Designing a minibinder against a MazG domain

The target is the NTP pyrophosphohydrolase MazG putative catalytic core domain-containing protein from Clostridium bornimense.

Target sequence: MDNKELVEVVDKAIEYCDKLEKAISNGAELFRSDKIADGSKLLLEILDAIQWVIDVAAGTKDLQTSKVDIEDVNEKLKLAIEAFENSDYNLLGDVLEYEVLEGTSNIKTSLQTVKKNK

Starting binder: MTREEREEKIEELFEALEELKAAADGGFDKSDLRRFREIRAAIQEIAEAGGEEPEEVVVLIYRAGKRAYDAFLRAV

This is the structural model for those sequences.
């Protein structure tokens, strides 16, 4: 395993989590403000980005000293997807802000504990 | 399928995701969301097919999707 390439992936995923937290907050506000078209477009970008950081966290789990609960994060995503599918945009905004954002922050914390150069 | 062939196929799937996102003009619906999830699942399945360690699978997906990941960092 090329440790330098893995370190690059983890560092990028951490940077991604920072951007993702902002995007999630913005998306929550868009849905609560009934700006559904703008919110929907941003949600698709959020789902794509969060899937990648989830994948990184899952693949580096053995290297994390503070491990993230991936199944919990996936369940929070499922709640957001169900709210969107039911057109419950106030619920979707709440789930994004209070559930998905927390899941993203937990991923970031765990990725920051990945051992580098060990 | 070689690692290079898997990476190329995964790159094509990331291109399909970008096309899906671009085609969601005016928002996306349940059908678009299902297609998105299917493509993401295919990426993971292909990446894991070689039996490599989880860390190597992560690196493979990153290489194949780097253009899309870099675009998101710039957009936000």
């Amino acid at each position: 395993m090329d440790n330098k390439e893995l370190v690059e992936v983890v560092d990028k995923a951490i940077e991604y989590c920072d951007k993702l937290e902002k995007a999630i907050s913005n998306g929550a506000e868009l849905f609560r403000s009934d700006k559904i078209a703008d919110g929907s477009k941003l949600l698709l970008e959020i789902l794509d980005a969060i899937q990648w950081v989830i994948d990184v966290a899952a693949g580096t789990k053995d290297l994390q000293t503070s491990k993230v609960d991936i199944e919990d994060v996936n369940e929070k995503l499922k709640l957001a997807i169900e709210a969107f599918e039911n057109s419950d945009y106030n619920l979707l905004g709440d789930v994004l802000e209070y559930e998905v954002l927390e899941g993203t922050s937990n991923i970031k914390t765990s990725l920051q504990t990945v051992k580098k150069n060990k | 399928m070689t690692r290079e062939e898997r990476e190329e196929k995964i790159e094509e799937l990331f291109e399909a995701l970008e096309e899906l996102k671009a085609a969601a003009d005016g928002g996306f619906d349940k059908s678009d969301l299902r297609r998105f999830r299917e493509i993401r699942a295919a990426i993971q399945e292909i990446a894991e097919a070689g039996g490599e360690e989880p860390e190597e699978v992560v690196v493979l997906i990153y290489r194949a999707g780097k253009r899309a990941y870099d675009a998101f960092l710039r957009a936000v």

Every structure and binding outcome here comes from computation rather than experiment.

1. We begin with F36H/V58R/Y69W, using the starting binder as our template. The binder's F36 rests against the target's L44, L47 and D48, V58 against its V56 and G59, and Y69 against its Y16 and W52. This variant is one to drop: it is predicted to bind far worse. No reliable bound arrangement emerges. Polar groups at greasy contacts or extra bulk at 69 could be responsible, but we cannot separate them.

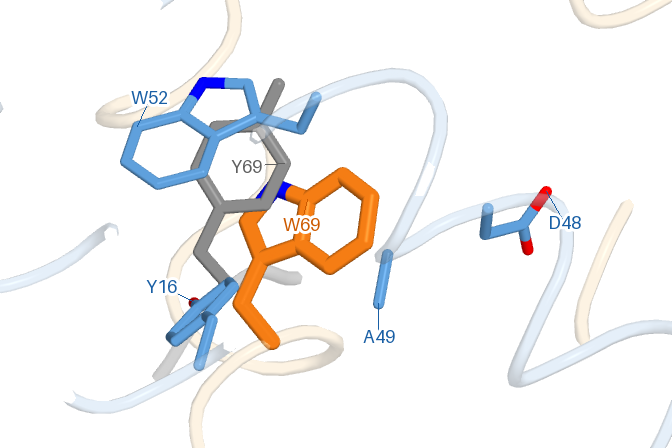
Y69W beside the target's Y16, D48, A49 and W52, with the old side chain gray, the new one orange and target residues blue. Here and below, any dashes link polar atoms that lie close in one sampled model; the description keeps to bonds found in a majority of the models.

2. Next is L33A/F36Y/R40H. The binder's L33 touches the target's I81 and E85, F36 sits as before, and R40 forms salt bridges with the target's D48 and D55. In this variant, the predicted interaction is weakened. Y36 hydrogen-bonds to the target's D48, but A33 only grazes its partners and H40 keeps just a contact with the target's Q51. Any of the changes might contribute, and the template stays.

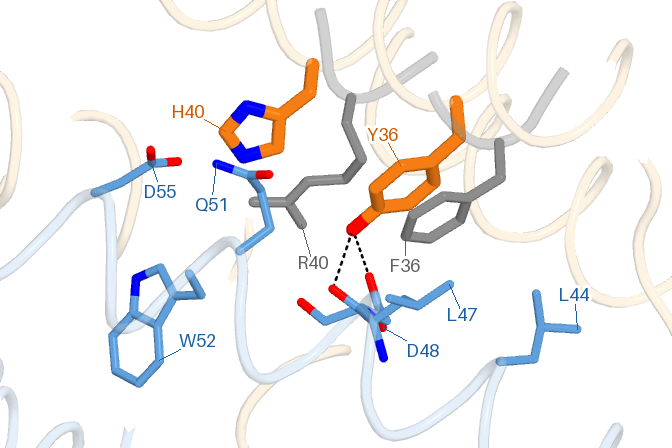
F36Y and R40H with the target's L44, L47, D48, Q51, W52 and D55.

3. Now take K21A/L33V/F72Y. The binder's K21 lies along the target's L44 and pairs with its E45 and D48. L33 meets the target's I81 and E85, and F72 nestles among its Y16, L20, E45 and A49. The resulting binder is expected to grip less firmly than the template. A21 loses the salt bridges, V33 shifts to the target's F84, and Y72 leaves its L20 and E45. Lost charge pairing and poorer packing are both plausible causes.

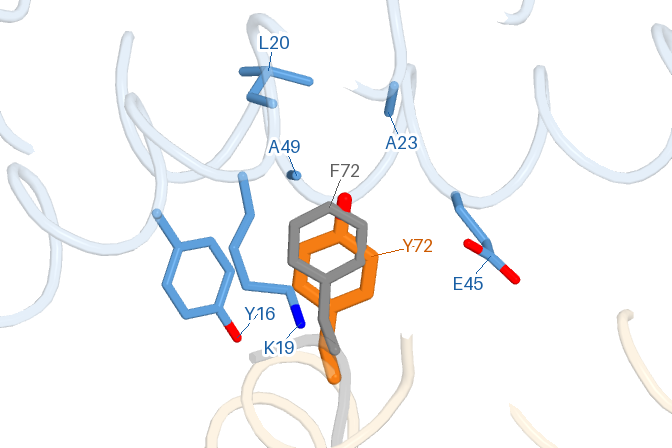
F72Y among the target's Y16, K19, L20, A23, E45 and A49.

4. F28L changes a binder loop residue that touches the target's S40, L43, L44 and F84. Against the template, it is predicted to make a better binder. L28 gives up L43 but keeps the rest, while the binder's D25 reaches the target's K41 and its R37 pairs with the target's E85. A smaller hydrophobic side chain may let the neighboring helices settle more comfortably. This becomes the template.

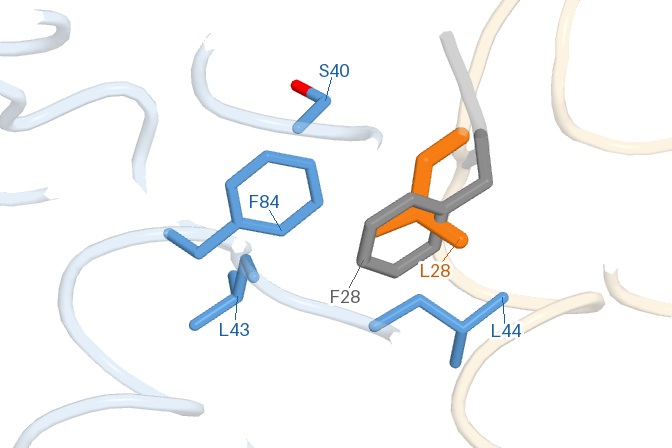
F28L against the target's S40, L43, L44 and F84.

5. E55Q removes a charge from the binder's third helix, where E55 touches the target's L6 and makes a backbone hydrogen bond with its G59. Here's the takeaway: predicted binding holds steady. Q55 contacts the target's M1, L6 and L63, suggesting that this spot has no need of a charge. We keep the template.

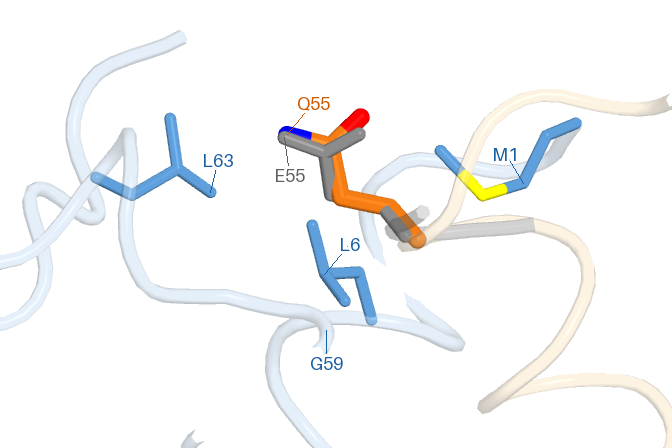
E55Q near the target's M1, L6, G59 and L63.

6. F36A strips away the binder's ring that covers the target's L44, L47 and D48. It leaves the modelled hold about as it was. A36 hardly reaches L44, but the binder's L17 now meets the target's D48, and its L33 meets the target's L47. Those neighbors may compensate for the ring. The template stays.

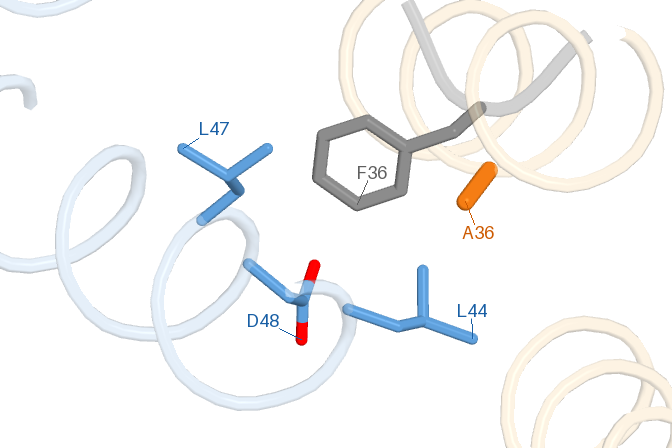
F36A facing the target's L44, L47 and D48.

7. Consider K21L/L28F/L73R. The binder's K21 pairs with the target's E45 and D48, L28 touches its S40, L44 and F84, and L73 lies against its E15 and Y16. We drop this variant, which is predicted to bind worse. L21 forms no salt bridge, and R73 brings a positive charge near the target's K12. Both look unfavorable, though restoring F28 also undoes an earlier gain.

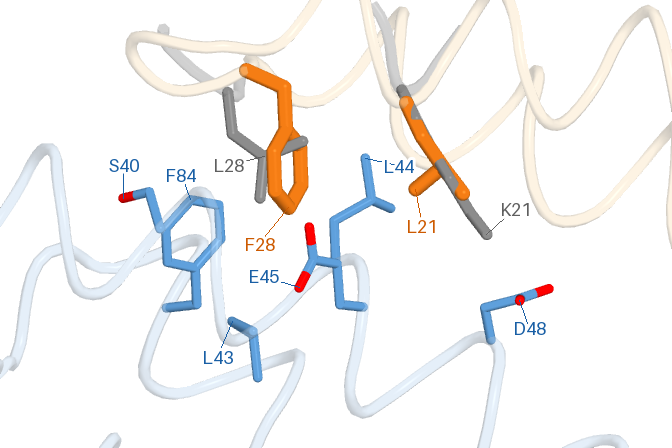
L28F and K21L with the target's S40, L43, L44, E45, D48 and F84.

8. F36Y, now alone, adds a hydroxyl to the binder's ring over the target's L44, L47 and D48. The computed interaction is weakened. Y36 keeps those contacts and adds hydrogen bonds to the target's D48 and the backbone of its L47, so the contacts do not explain the loss. Perhaps burying the hydroxyl costs more than the bonds repay. We leave it behind.

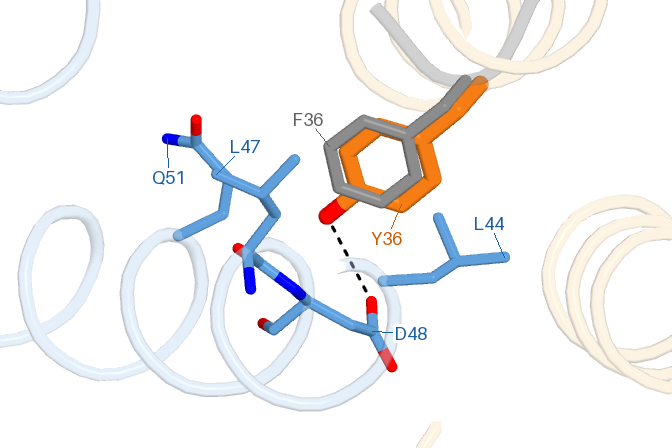
F36Y beside the target's L44, L47, D48 and Q51.

9. In E15D/K21F/Y69R, the binder's E15 has no lasting target contact, K21 pairs with the target's E45 and D48, and Y69 lies against its Y16 and W52. This yields a binder expected to grip less firmly than the template. D15 still makes no steady contact, and R69 keeps its partners while pairing with the target's D48. F21 loses the lysine's salt bridges, a plausible cause, though it is not isolated.

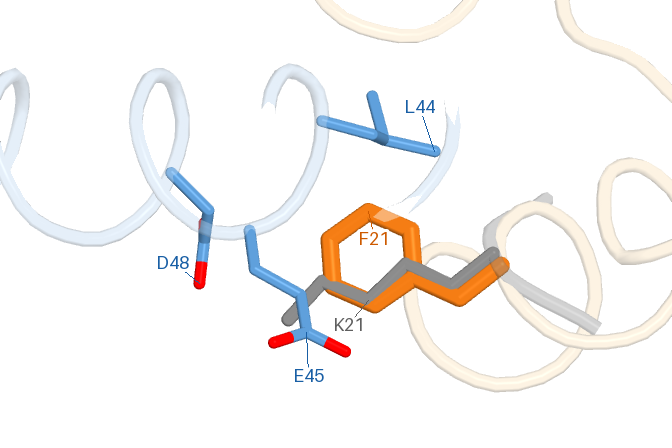
K21F next to the target's L44, E45 and D48.

10. R40Q replaces the binder's arginine that touches the target's Q51 and pairs with its D48 and D55. Against the template, the prediction is an essentially unchanged binder. Q40 stays on Q51 and hydrogen-bonds to the backbone of the target's L47. These salt bridges seem replaceable, perhaps because water competes for them. The template stays.

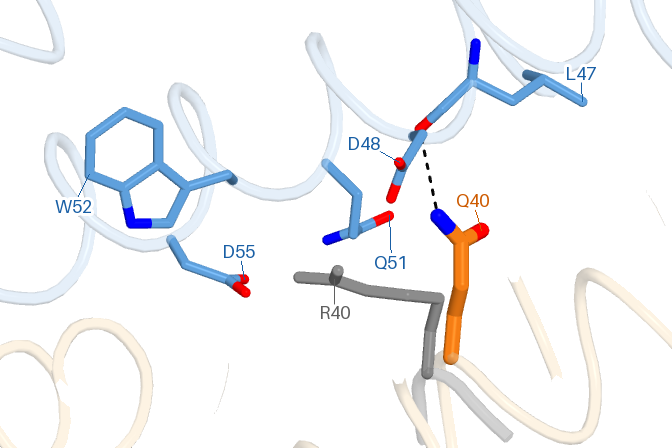
R40Q with the target's L47, D48, Q51, W52 and D55.

11. Next comes L17R/F36V/R37M. The binder's L17 brushes the target's D48, F36 covers its L44, L47 and D48, and R37 pairs with its E85. The takeaway here is that predicted binding deteriorates. V36 keeps only L44, and M37 makes just glancing contacts. R17 pairs with the target's D48 while the binder's R40 loses that pairing, so the new bridge may merely displace an old one. No single change can be blamed, and none is kept.

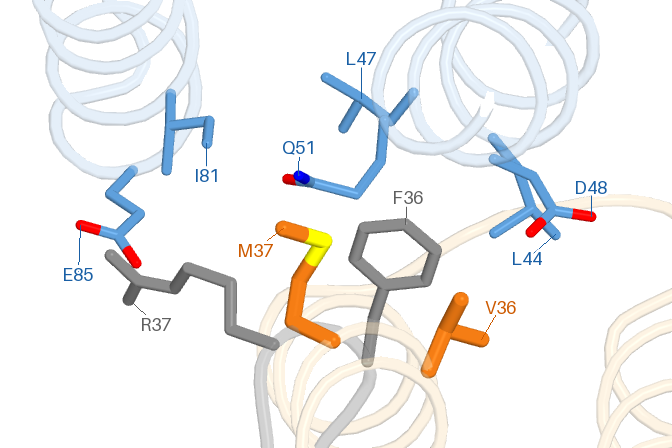
F36V and R37M among the target's L44, L47, D48, Q51, I81 and E85.

12. E56Q neutralizes a binder residue that touches the target's M1. It leaves the predicted hold much as it was. Q56 makes the same contact, so charge probably matters little at this edge. We keep the template.

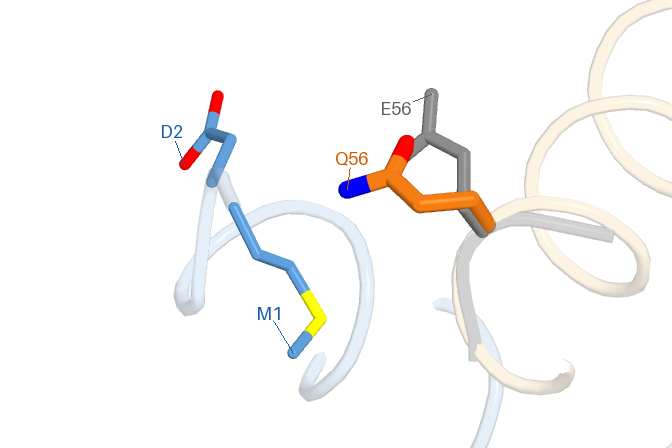
E56Q beside the target's M1 and D2.

13. R40W puts a large ring where the binder's arginine meets the target's D48, Q51 and D55. This variant is a keeper, predicted to bind better. W40 hydrogen-bonds to the target's D48 and lies against its Q51 and W52. The binder's Q44 now hydrogen-bonds to the target's D55, and its Y69 to the target's W52. Tryptophan probably succeeds by combining a broad packing surface with a hydrogen-bond donor. This is our new template.

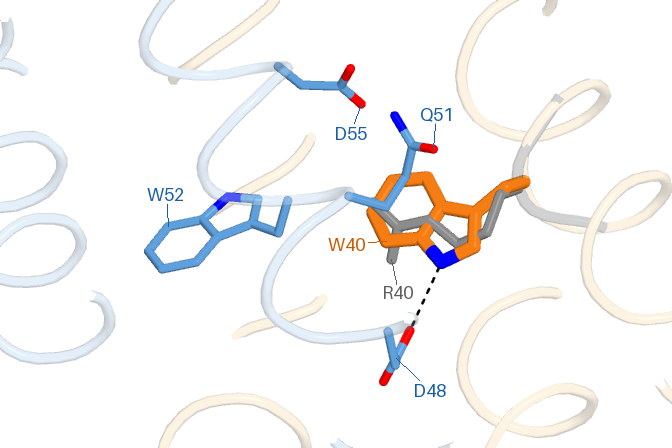
R40W with the target's D48, Q51, W52 and D55.

14. A24I enlarges a residue in the binder's first helix that just grazes the target's L44. In this variant, the predicted interaction is greatly weakened. No dependable complex emerges, so we have no new contacts to read. The branched side chain likely needs more room than this spot offers, and alanine stays.

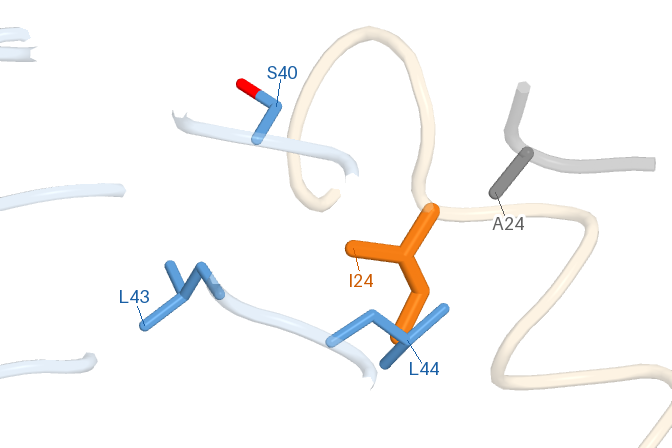
A24I, overlaid on the earlier design's pose, near the target's S40, L43 and L44.

15. Now take D25E/V58I/Y69R. The binder's D25 pairs with the target's K41, V58 touches its V9, V56 and G59, and Y69 lies against its Y16 and W52. Together the changes yield a binder expected to grip more firmly than the template. E25 touches K41 without the salt bridge, I58 trades V9 for the target's L6, and R69 stays against Y16 and W52. Better hydrophobic filling at 58 may help, but the credit belongs to the set, which becomes the template.

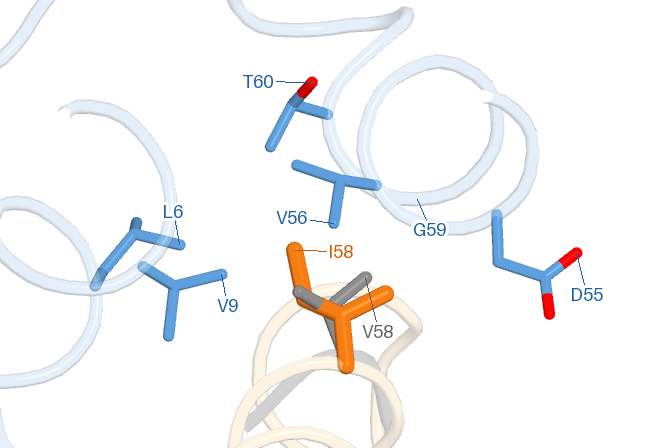
V58I among the target's L6, V9, D55, V56, G59 and T60.

16. F72L removes the binder's ring that sits among the target's Y16, K19, L20, E45 and A49. Against the template, it is predicted to make a far poorer binder. The variant finds no convincing placement on the target. Leucine is also hydrophobic, so the ring's size and flat shape probably matter. We retain F72.

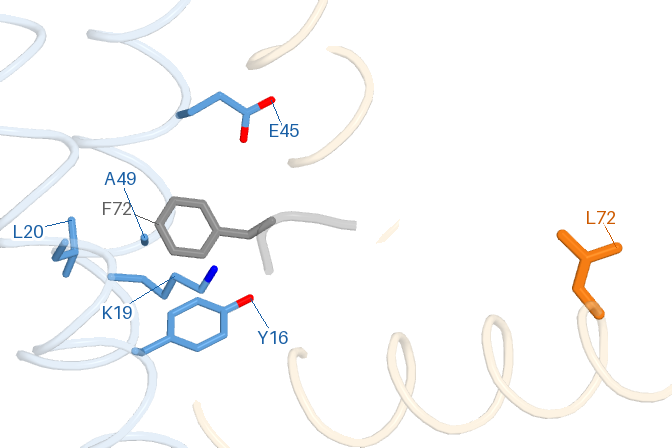
F72L, overlaid on the earlier design's pose, among the target's Y16, K19, L20, E45 and A49.

The best design overall is variant 15, carrying D25E/F28L/R40W/V58I/Y69R. It is predicted to bind far better than the starting binder, with a confidently modelled interface.

Final binder: MTREEREEKIEELFEALEELKAAAEGGLDKSDLRRFREIWAAIQEIAEAGGEEPEEVIVLIYRAGKRARDAFLRAV

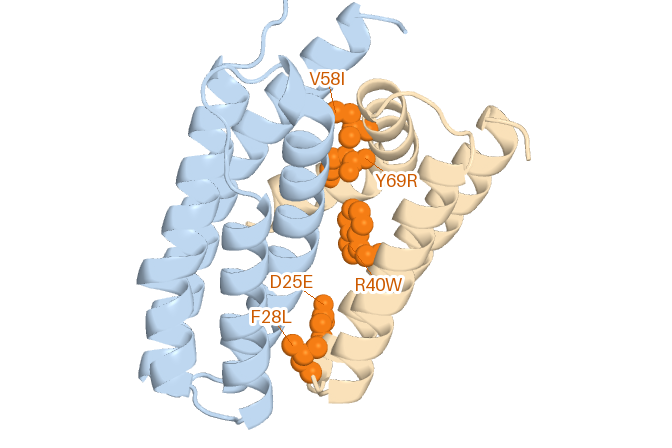
The final complex, with the target pale blue, the binder pale orange and side chains that differ from the start shown as orange spheres.

So what does this target want? The clearest predicted preferences are for binder side chains that fit: phenylalanine at 72 by the target's Y16 and L20, leucine at 28 by its L44 and F84, a small residue at 24, and tryptophan at 40 by its D48 and W52.

The predictions also favor keeping the binder's K21 opposite the target's E45 and D48, and accept E25, I58 and R69 as a group, though all that evidence comes from combined changes. The binder's Y62 spans the target's E8, V9, K12 and W52, but was never varied. Binder positions 55 and 56 tolerate losing their charge, and 36 tolerates alanine.

On these predictions, avoid bulk at binder position 24, leucine at 72 and tyrosine at 36, and be wary of a positive charge at 73 near the target's K12. An added hydrogen bond or salt bridge does not by itself promise better predicted binding.